A binder for this bacterial SRPBCC family protein has to suit two kinds of surface at once. One is a helix where greasy side chains sit among histidines and lysines; the other is a set of strands mixing aromatic and charged groups. Covering the nonpolar parts can pay, provided the polar groups nearby still find partners or water.

The target's sequence: MKVFSKIDINKSVNEIINLIKSPNNLEKFHPFCKTNTIDVWNEYNKIDYVNYYSGKSYKRQFTNINANGYTLDIYEDRKLATITWTVTSINNKSFIEITADLNMPYSLKIINLIIFHVYVKHVMKNYLNAVTKGLKMYMETKEIIHEDQFGKHIWYSAY

The starting design, an 82-residue minibinder: NPNTRGLSPSGQRLYDAIEDALEALGADIEADAEVSALERADDGNPSPAPRREYERAMRDLDRARARLRREVARVLRLLAEQ

Backbone model:
């Protein structure tokens, strides 16, 4: 069950790639990330944490890093999702796409489909849109994105 | 409906509500796929026709989602009346 966000960024592909592959980068632009802490960061293995203002913490295991971006798995008590970040150039414009492939928790596929389409899809779309907007705004203005700058999120904001 | 023969009036109402919720789910999936296809096709060169098509697809998705939420809520209410 997939959801994505795509936005144009007025920076080169290389500039976007260099930022999103940098350690601790979520702290600059992710509106719900309090800290982006490193566990392992070397040529062969990259593991970090996104620590949200809500107090929730997700482990990010990078699984495929290539010239155009990366794929990573998200863990809490189980694998929650696979996330792909892709940078492209079309008509001399750079784009970032973030796709989340969610591992829904129920054994019955129909229950997962209902919960996804009634609730989870909308909440995740809002999340990804806030992240891509934060990346665009940070890169185009050089101003660090603050807590909840584009509004609170029901899962990841402090209440 | 041969699938509902022998149901009480309350059982018939629940069965019909479940079918309506499944139809609403199918409509939401279709509307979402159209929005996604238009978002993936975006090349950064705005024109009136693609923008109007995207805005229509977004309105259709919002309506489909609202309907799905209502139909699921109706099923849950009928189940609670069991």

Every structure here is modelled, and each effect on binding comes from a calculation rather than a measurement. Each mutant is made from, and compared with, the incumbent, the best design so far. Substitutions are always in the binder.

## Position 39

Glu39, in the binder's first helix, rests on the target's Phe4, forms a salt bridge with its Lys125 and makes a backbone hydrogen bond to its Lys6. What follows from changing glutamate 39 to asparagine?

Result: Predicted affinity is far lower, and the model cannot place the mutant reliably. Shorter and uncharged, asparagine probably gives up both the salt bridge and some cover for the ring.

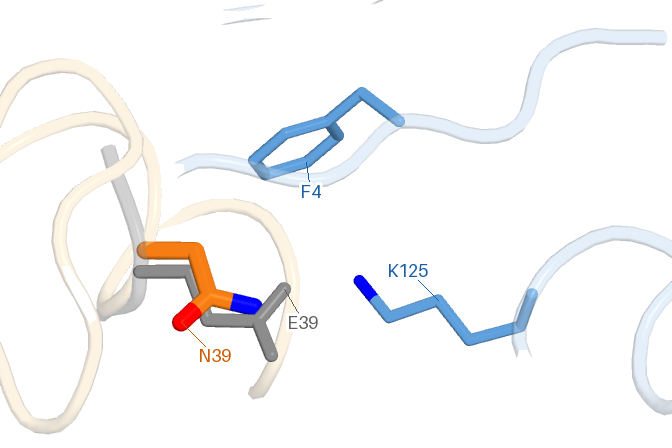
Glutamate 39 to asparagine, laid onto the earlier pose by Phe4 and Lys125, with the old side chain gray, the new orange and target residues blue. The close-ups each come from a single predicted structure, whose polar contacts are dashed; the text follows the consensus of the predictions, so the two can differ.

## Position 81

Glu81, at the end of the second helix, has no lasting contact with the target. Does changing glutamate 81 to glutamine matter?

Result: The ranking hardly moves, and the incumbent stays. Gln81 is also out of contact, so its charge seems unimportant. Elsewhere, the binder's Leu22 meets the target's Ile110, without evident benefit.

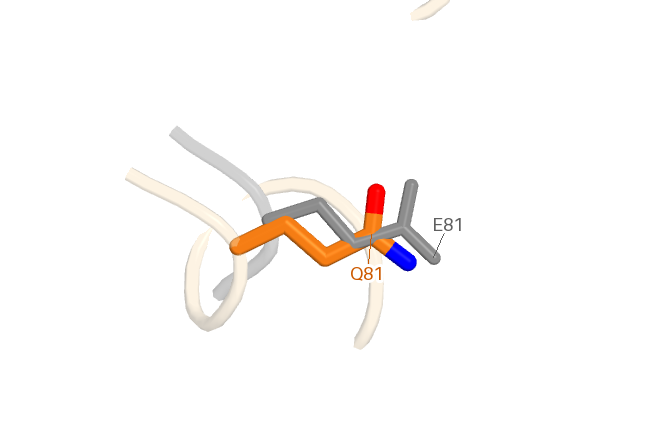
Glutamate 81 to glutamine, with no target residue close enough to draw.

## Position 32

Asp32, in the first helix, lies against the target's Lys121 and pairs with its charge. How does changing aspartate 32 to threonine fare?

Result: The mutant ranks far lower, with no dependable bound arrangement. Threonine cannot form a salt bridge, and its branching suits helices poorly; either could be responsible.

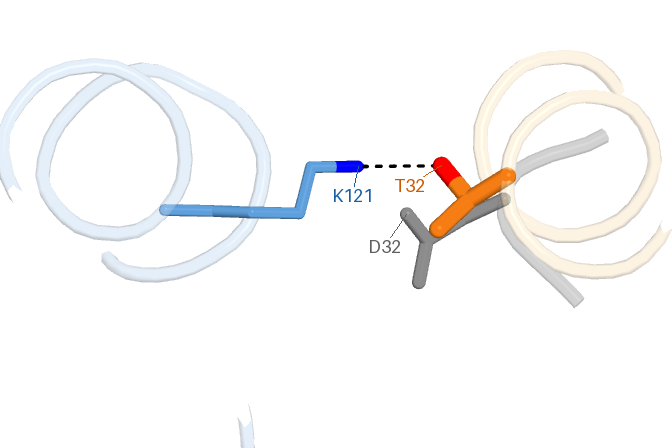
Aspartate 32 to threonine, with the target's Lys121.

## Position 42

Asp42, in the loop between the helices, makes a backbone hydrogen bond to the target's Lys6. What comes of changing aspartate 42 to leucine?

Result: Predicted affinity is much lower, and the docking becomes uncertain. A backbone bond depends on the loop's shape, which aspartate may help to set.

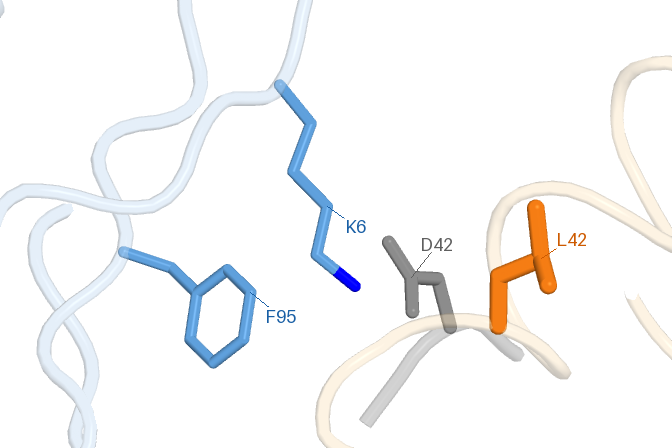
Aspartate 42 to leucine, laid onto the earlier pose near the target's Lys6 and Phe95.

## Position 69

Arg69, in the second helix, leans on the target's Val118 and hydrogen bonds to its backbone. What does reversing the charge, arginine 69 to glutamate, do?

Result: Predicted affinity is about the same, and the substitution is not kept. Glu69 only grazes Val118, and the binder's Asp28 stops packing against the target's His117. Arginine's contacts apparently add little.

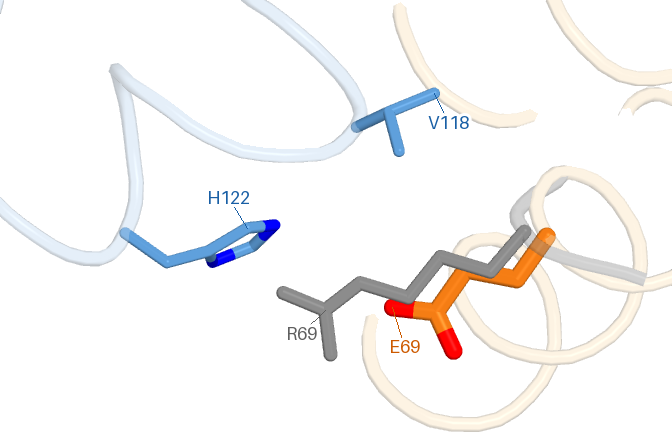
Arginine 69 to glutamate, with the target's Val118 and His122.

## Position 29

Ile29, in the first helix, sits against the target's His117. How does changing isoleucine 29 to histidine affect the design?

Result: It ranks far lower, and no convincing complex emerges. A polar ring is probably a poor replacement for compact hydrocarbon here.

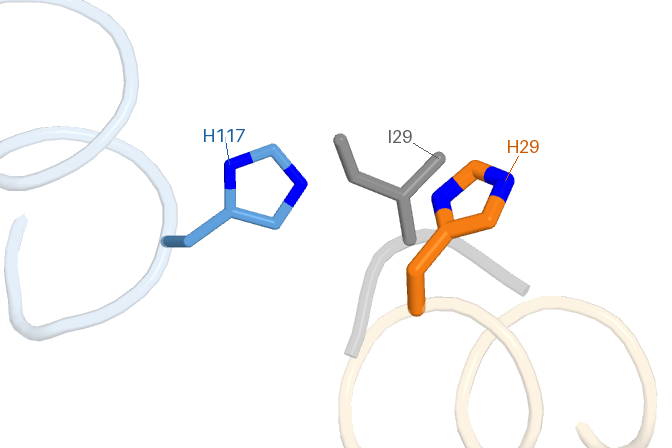
Isoleucine 29 to histidine, with the target's His117.

## Position 36

Ser36, in the first helix, touches the target's Phe4. What happens on changing serine 36 to asparagine?

Result: Predicted affinity is higher, and this mutant becomes the incumbent. Asn36 touches the same residue and gains no new partner. Its larger, flat amide may cover the ring better, though the contacts do not establish this.

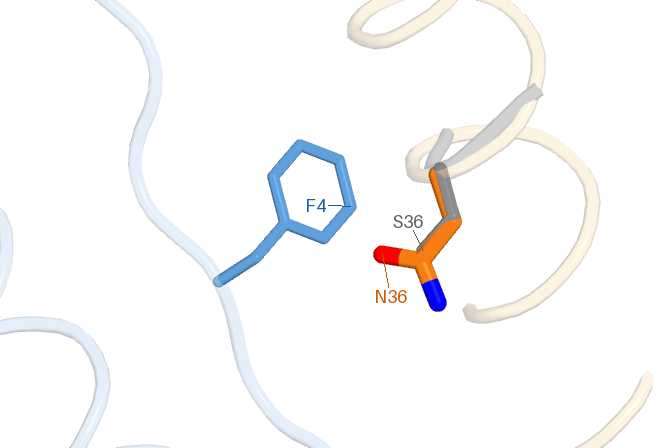
Serine 36 to asparagine, with the target's Phe4.

## Position 25

Leu25, in the first helix, nestles against the target's Leu113 and His117. What is the effect of changing leucine 25 to phenylalanine?

Result: The mutant ranks far lower and cannot be positioned with confidence. Both residues are hydrophobic, so the likely trouble is the ring's size and rigidity.

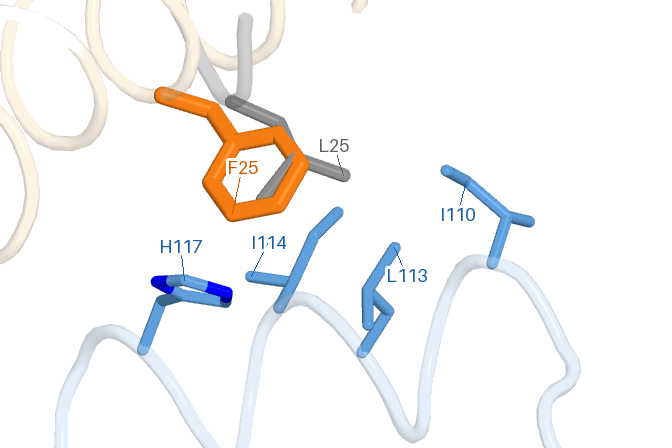
Leucine 25 to phenylalanine, with the target's Ile110, Leu113, Ile114 and His117.

## Position 43

Asp43, in the loop, began with a hydrogen bond to the target's Asn91, but in the incumbent only brushes Ile90, Asn91 and Phe95. How does changing aspartate 43 to leucine turn out?

Result: Predicted affinity is far lower, with no trustworthy placement. Such light contacts do not explain the loss; aspartate may instead support the loop's conformation.

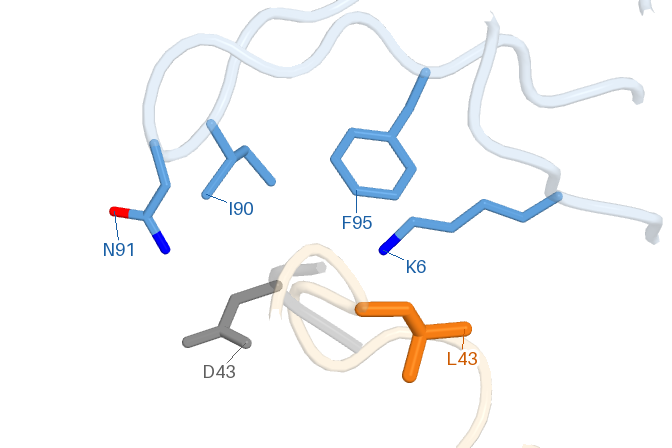
Aspartate 43 to leucine, laid onto the earlier pose near the target's Lys6, Ile90, Asn91 and Phe95.

## Position 65

Arg65, in the second helix, lies on the target's His122 and hydrogen bonds to it. What follows from changing arginine 65 to phenylalanine?

Result: This mutant ranks higher and takes over as incumbent, keeping Asn36. Phe65 contacts the target's Val118 as well as His122. Nonpolar cover for both seems to outweigh the lost hydrogen bond, even though the binder's Arg69 also loses its bond to Val118 and Asp28 its packing on His117.

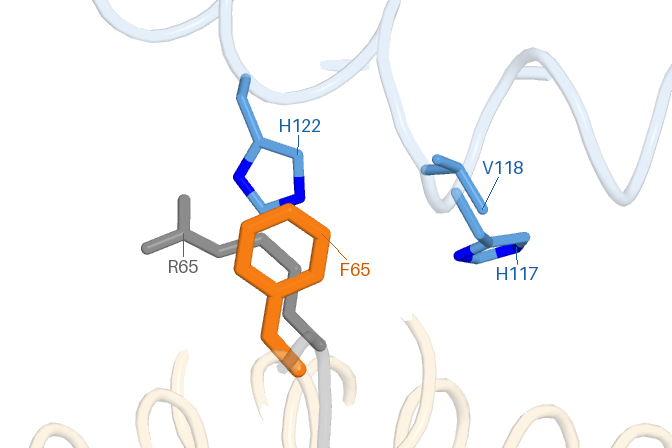
Arginine 65 to phenylalanine, with the target's His117, Val118 and His122.

## Position 21

Ala21, in the first helix, makes no consistent contact with the target. What does changing alanine 21 to leucine do?

Result: Predicted affinity is higher, so Leu21 joins Asn36 and Phe65 in the incumbent. It only skims the target's Ile114, while the binder's Leu22 settles against Ile110. The hydrophobic patch may be better covered, but that Leu22 contact also appeared with Gln81 without a gain, so the cause is uncertain.

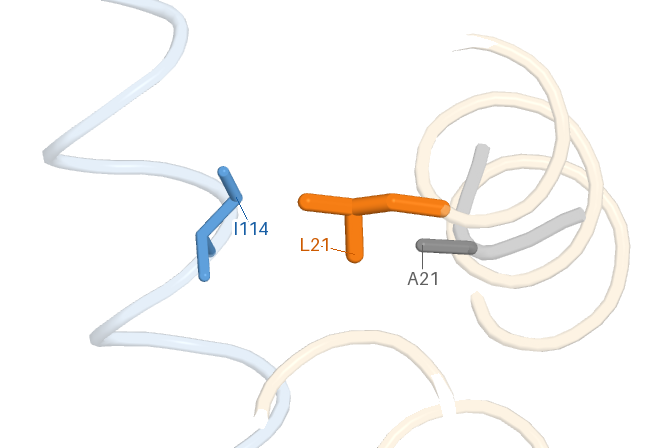
Alanine 21 to leucine, with the target's Ile114.

## Position 40

Arg40, at the end of the first helix, lies on the target's Phe4, forms a salt bridge with Glu97, and hydrogen bonds to Thr99 and, by the backbone, to Lys6. How does changing arginine 40 to serine fare?

Result: It ranks far lower. Only the backbone bond survives. Serine lacks the length and charge to serve the other partners, which probably explains the drop.

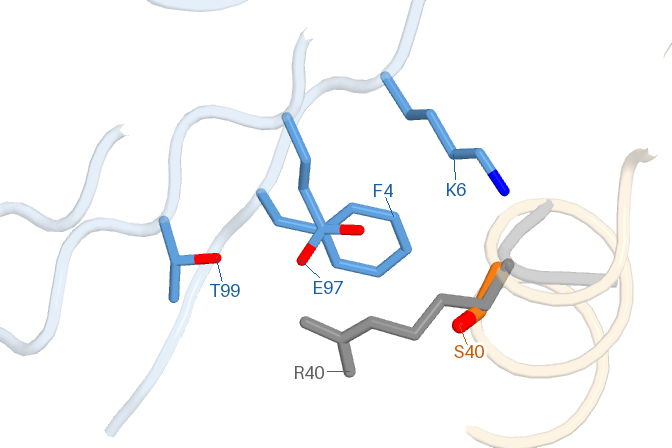
Arginine 40 to serine, with the target's Phe4, Lys6, Glu97 and Thr99.

## Position 43, an aromatic ring

Asp43 now lightly touches the target's Ile90, Asn91, Lys93 and Phe95. What comes of changing aspartate 43 to phenylalanine?

Result: Predicted affinity is much lower. Phe43 finds no stable partner, and the binder's Asp42 loses its backbone bond to the target's Lys6, suggesting a disturbed loop.

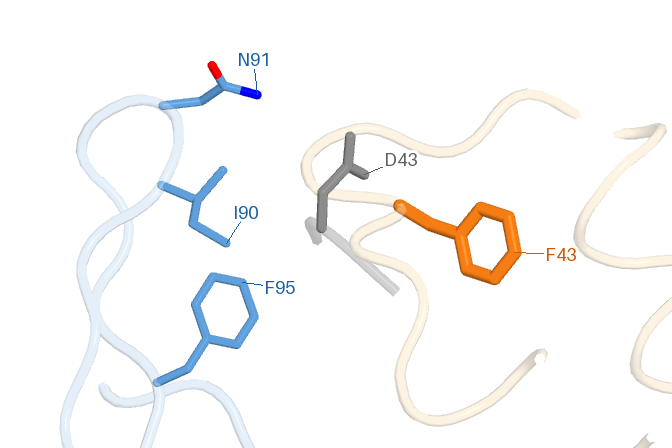
Aspartate 43 to phenylalanine, with the target's Ile90, Asn91 and Phe95.

## Position 43, a branched chain

With Asp43 still making those glancing contacts, what happens on changing aspartate 43 to isoleucine?

Result: The mutant ranks lower. Ile43 does press against the target's Lys6 and Phe95, but the binder's Arg40 and Asp42 both lose their backbone bonds to Lys6. All three hydrophobic replacements may upset the loop's fit against the strands, at a cost that new packing does not repay.

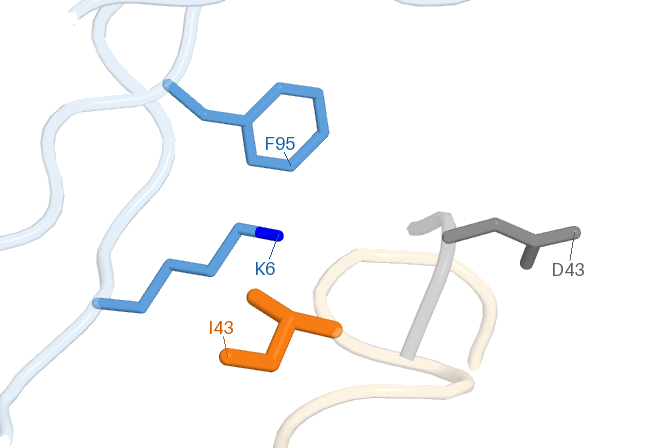
Aspartate 43 to isoleucine, with the old binder laid onto the new pose near the target's Lys6 and Phe95.

## Position 25, in a new setting

With Phe65 and Leu21 in place, Leu25 contacts the target's Leu113, Ile114 and His117. How does changing leucine 25 to phenylalanine fare now?

Result: Again, predicted affinity is far lower. Phe25 keeps those partners, but the binder's Leu22 leaves Ile110, Leu68 leaves His117, and Asp28 loses its hydrogen bond to His117. The ring probably wedges the surfaces apart.

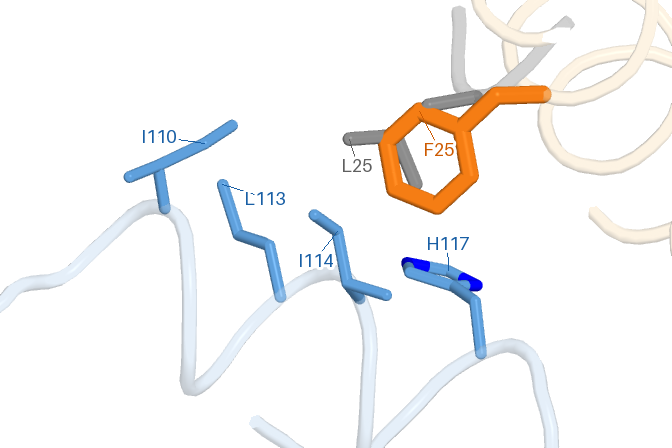
Leucine 25 to phenylalanine, with the target's Ile110, Leu113, Ile114 and His117.

## Position 29, another ring

Ile29 still rests on the target's His117. What is the effect of changing isoleucine 29 to tyrosine?

Result: The design ranks far lower. Tyr29 retains the contact, but the binder's Leu25 parts from Leu113 and Asp28's hydrogen bond to His117 breaks. Taken with the histidine mutant, this suggests that polar rings fit this space badly.

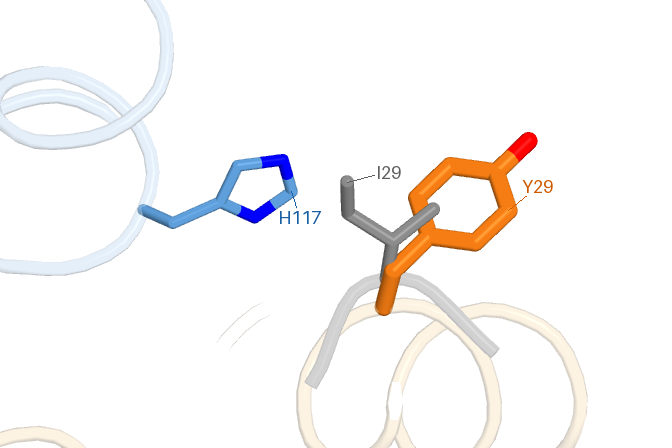
Isoleucine 29 to tyrosine, with the target's His117.

## Position 68

Leu68, in the second helix, sits against the target's His117 and Val118. What follows from changing leucine 68 to tyrosine?

Result: Predicted affinity is lower. Tyr68 keeps both contacts and hydrogen bonds to the backbone of the target's Ile114, while the binder's Val72 gains contact with Val118. However, Leu25 loses Leu113 and Asp28 loses its bond to His117, so the extra bulk probably displaces the first helix.

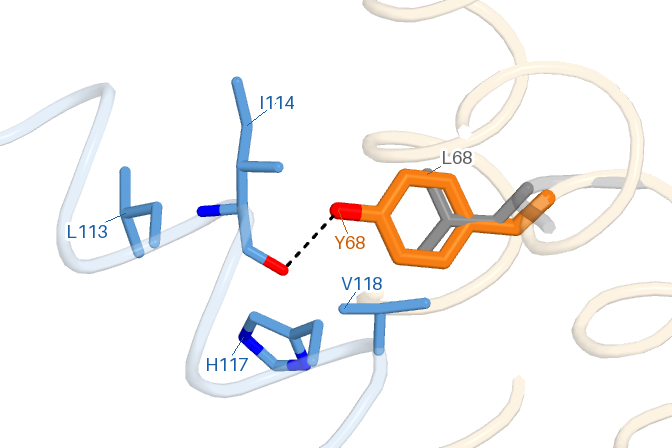
Leucine 68 to tyrosine, with the target's Leu113, Ile114, His117 and Val118.

## What this target wants

The best design carries three substitutions: serine 36 to asparagine, arginine 65 to phenylalanine and alanine 21 to leucine. Its predicted affinity is far higher than the starting design's, and its interface is modelled with confidence.

Its sequence: NPNTRGLSPSGQRLYDAIEDLLEALGADIEADAEVNALERADDGNPSPAPRREYERAMRDLDRAFARLRREVARVLRLLAEQ

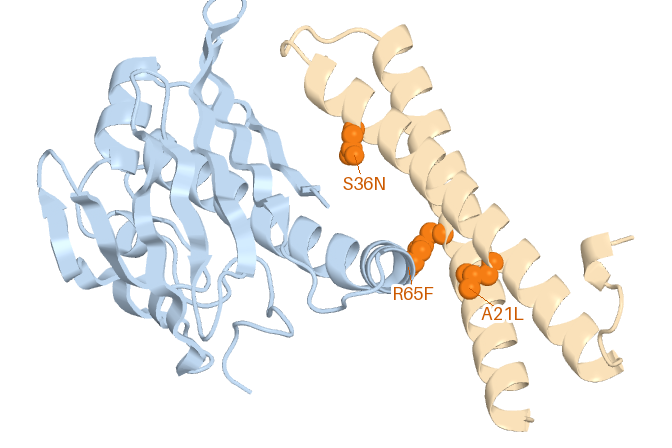
The final complex, with the target pale blue, the binder pale orange and the side chains that differ from the start as orange spheres.

Along the target's helix, the predictions favor aliphatic side chains: the binder's Leu22, Leu25, Ile29 and Leu68 cover Ile110, Leu113, Ile114, His117 and Val118, with Leu21 at the margin. A ring is favored at position 65, over the target's Val118 and His122.

They also favor complementary charges: the binder's Asp28 and Asp32 face Lys121, Glu39 faces Lys125, and Arg40 faces Glu97. Asp28 also hydrogen bonds to the target's His117, while Asn36, Glu39 and Arg40 cover its Phe4. In the binder's loop, Asp42 and Gly44 make backbone bonds to the target's Lys6 and Lys93, and aspartate outranks every replacement tried at 42 and 43.

The predictions argue against rings at binder positions 25, 29 and 68, hydrophobic residues at 42 and 43, and small neutral residues at 32, 39 and 40. Positions 69 and 81 tolerate the changes tried. Throughout, a new contact is best judged by what happens to its neighbours.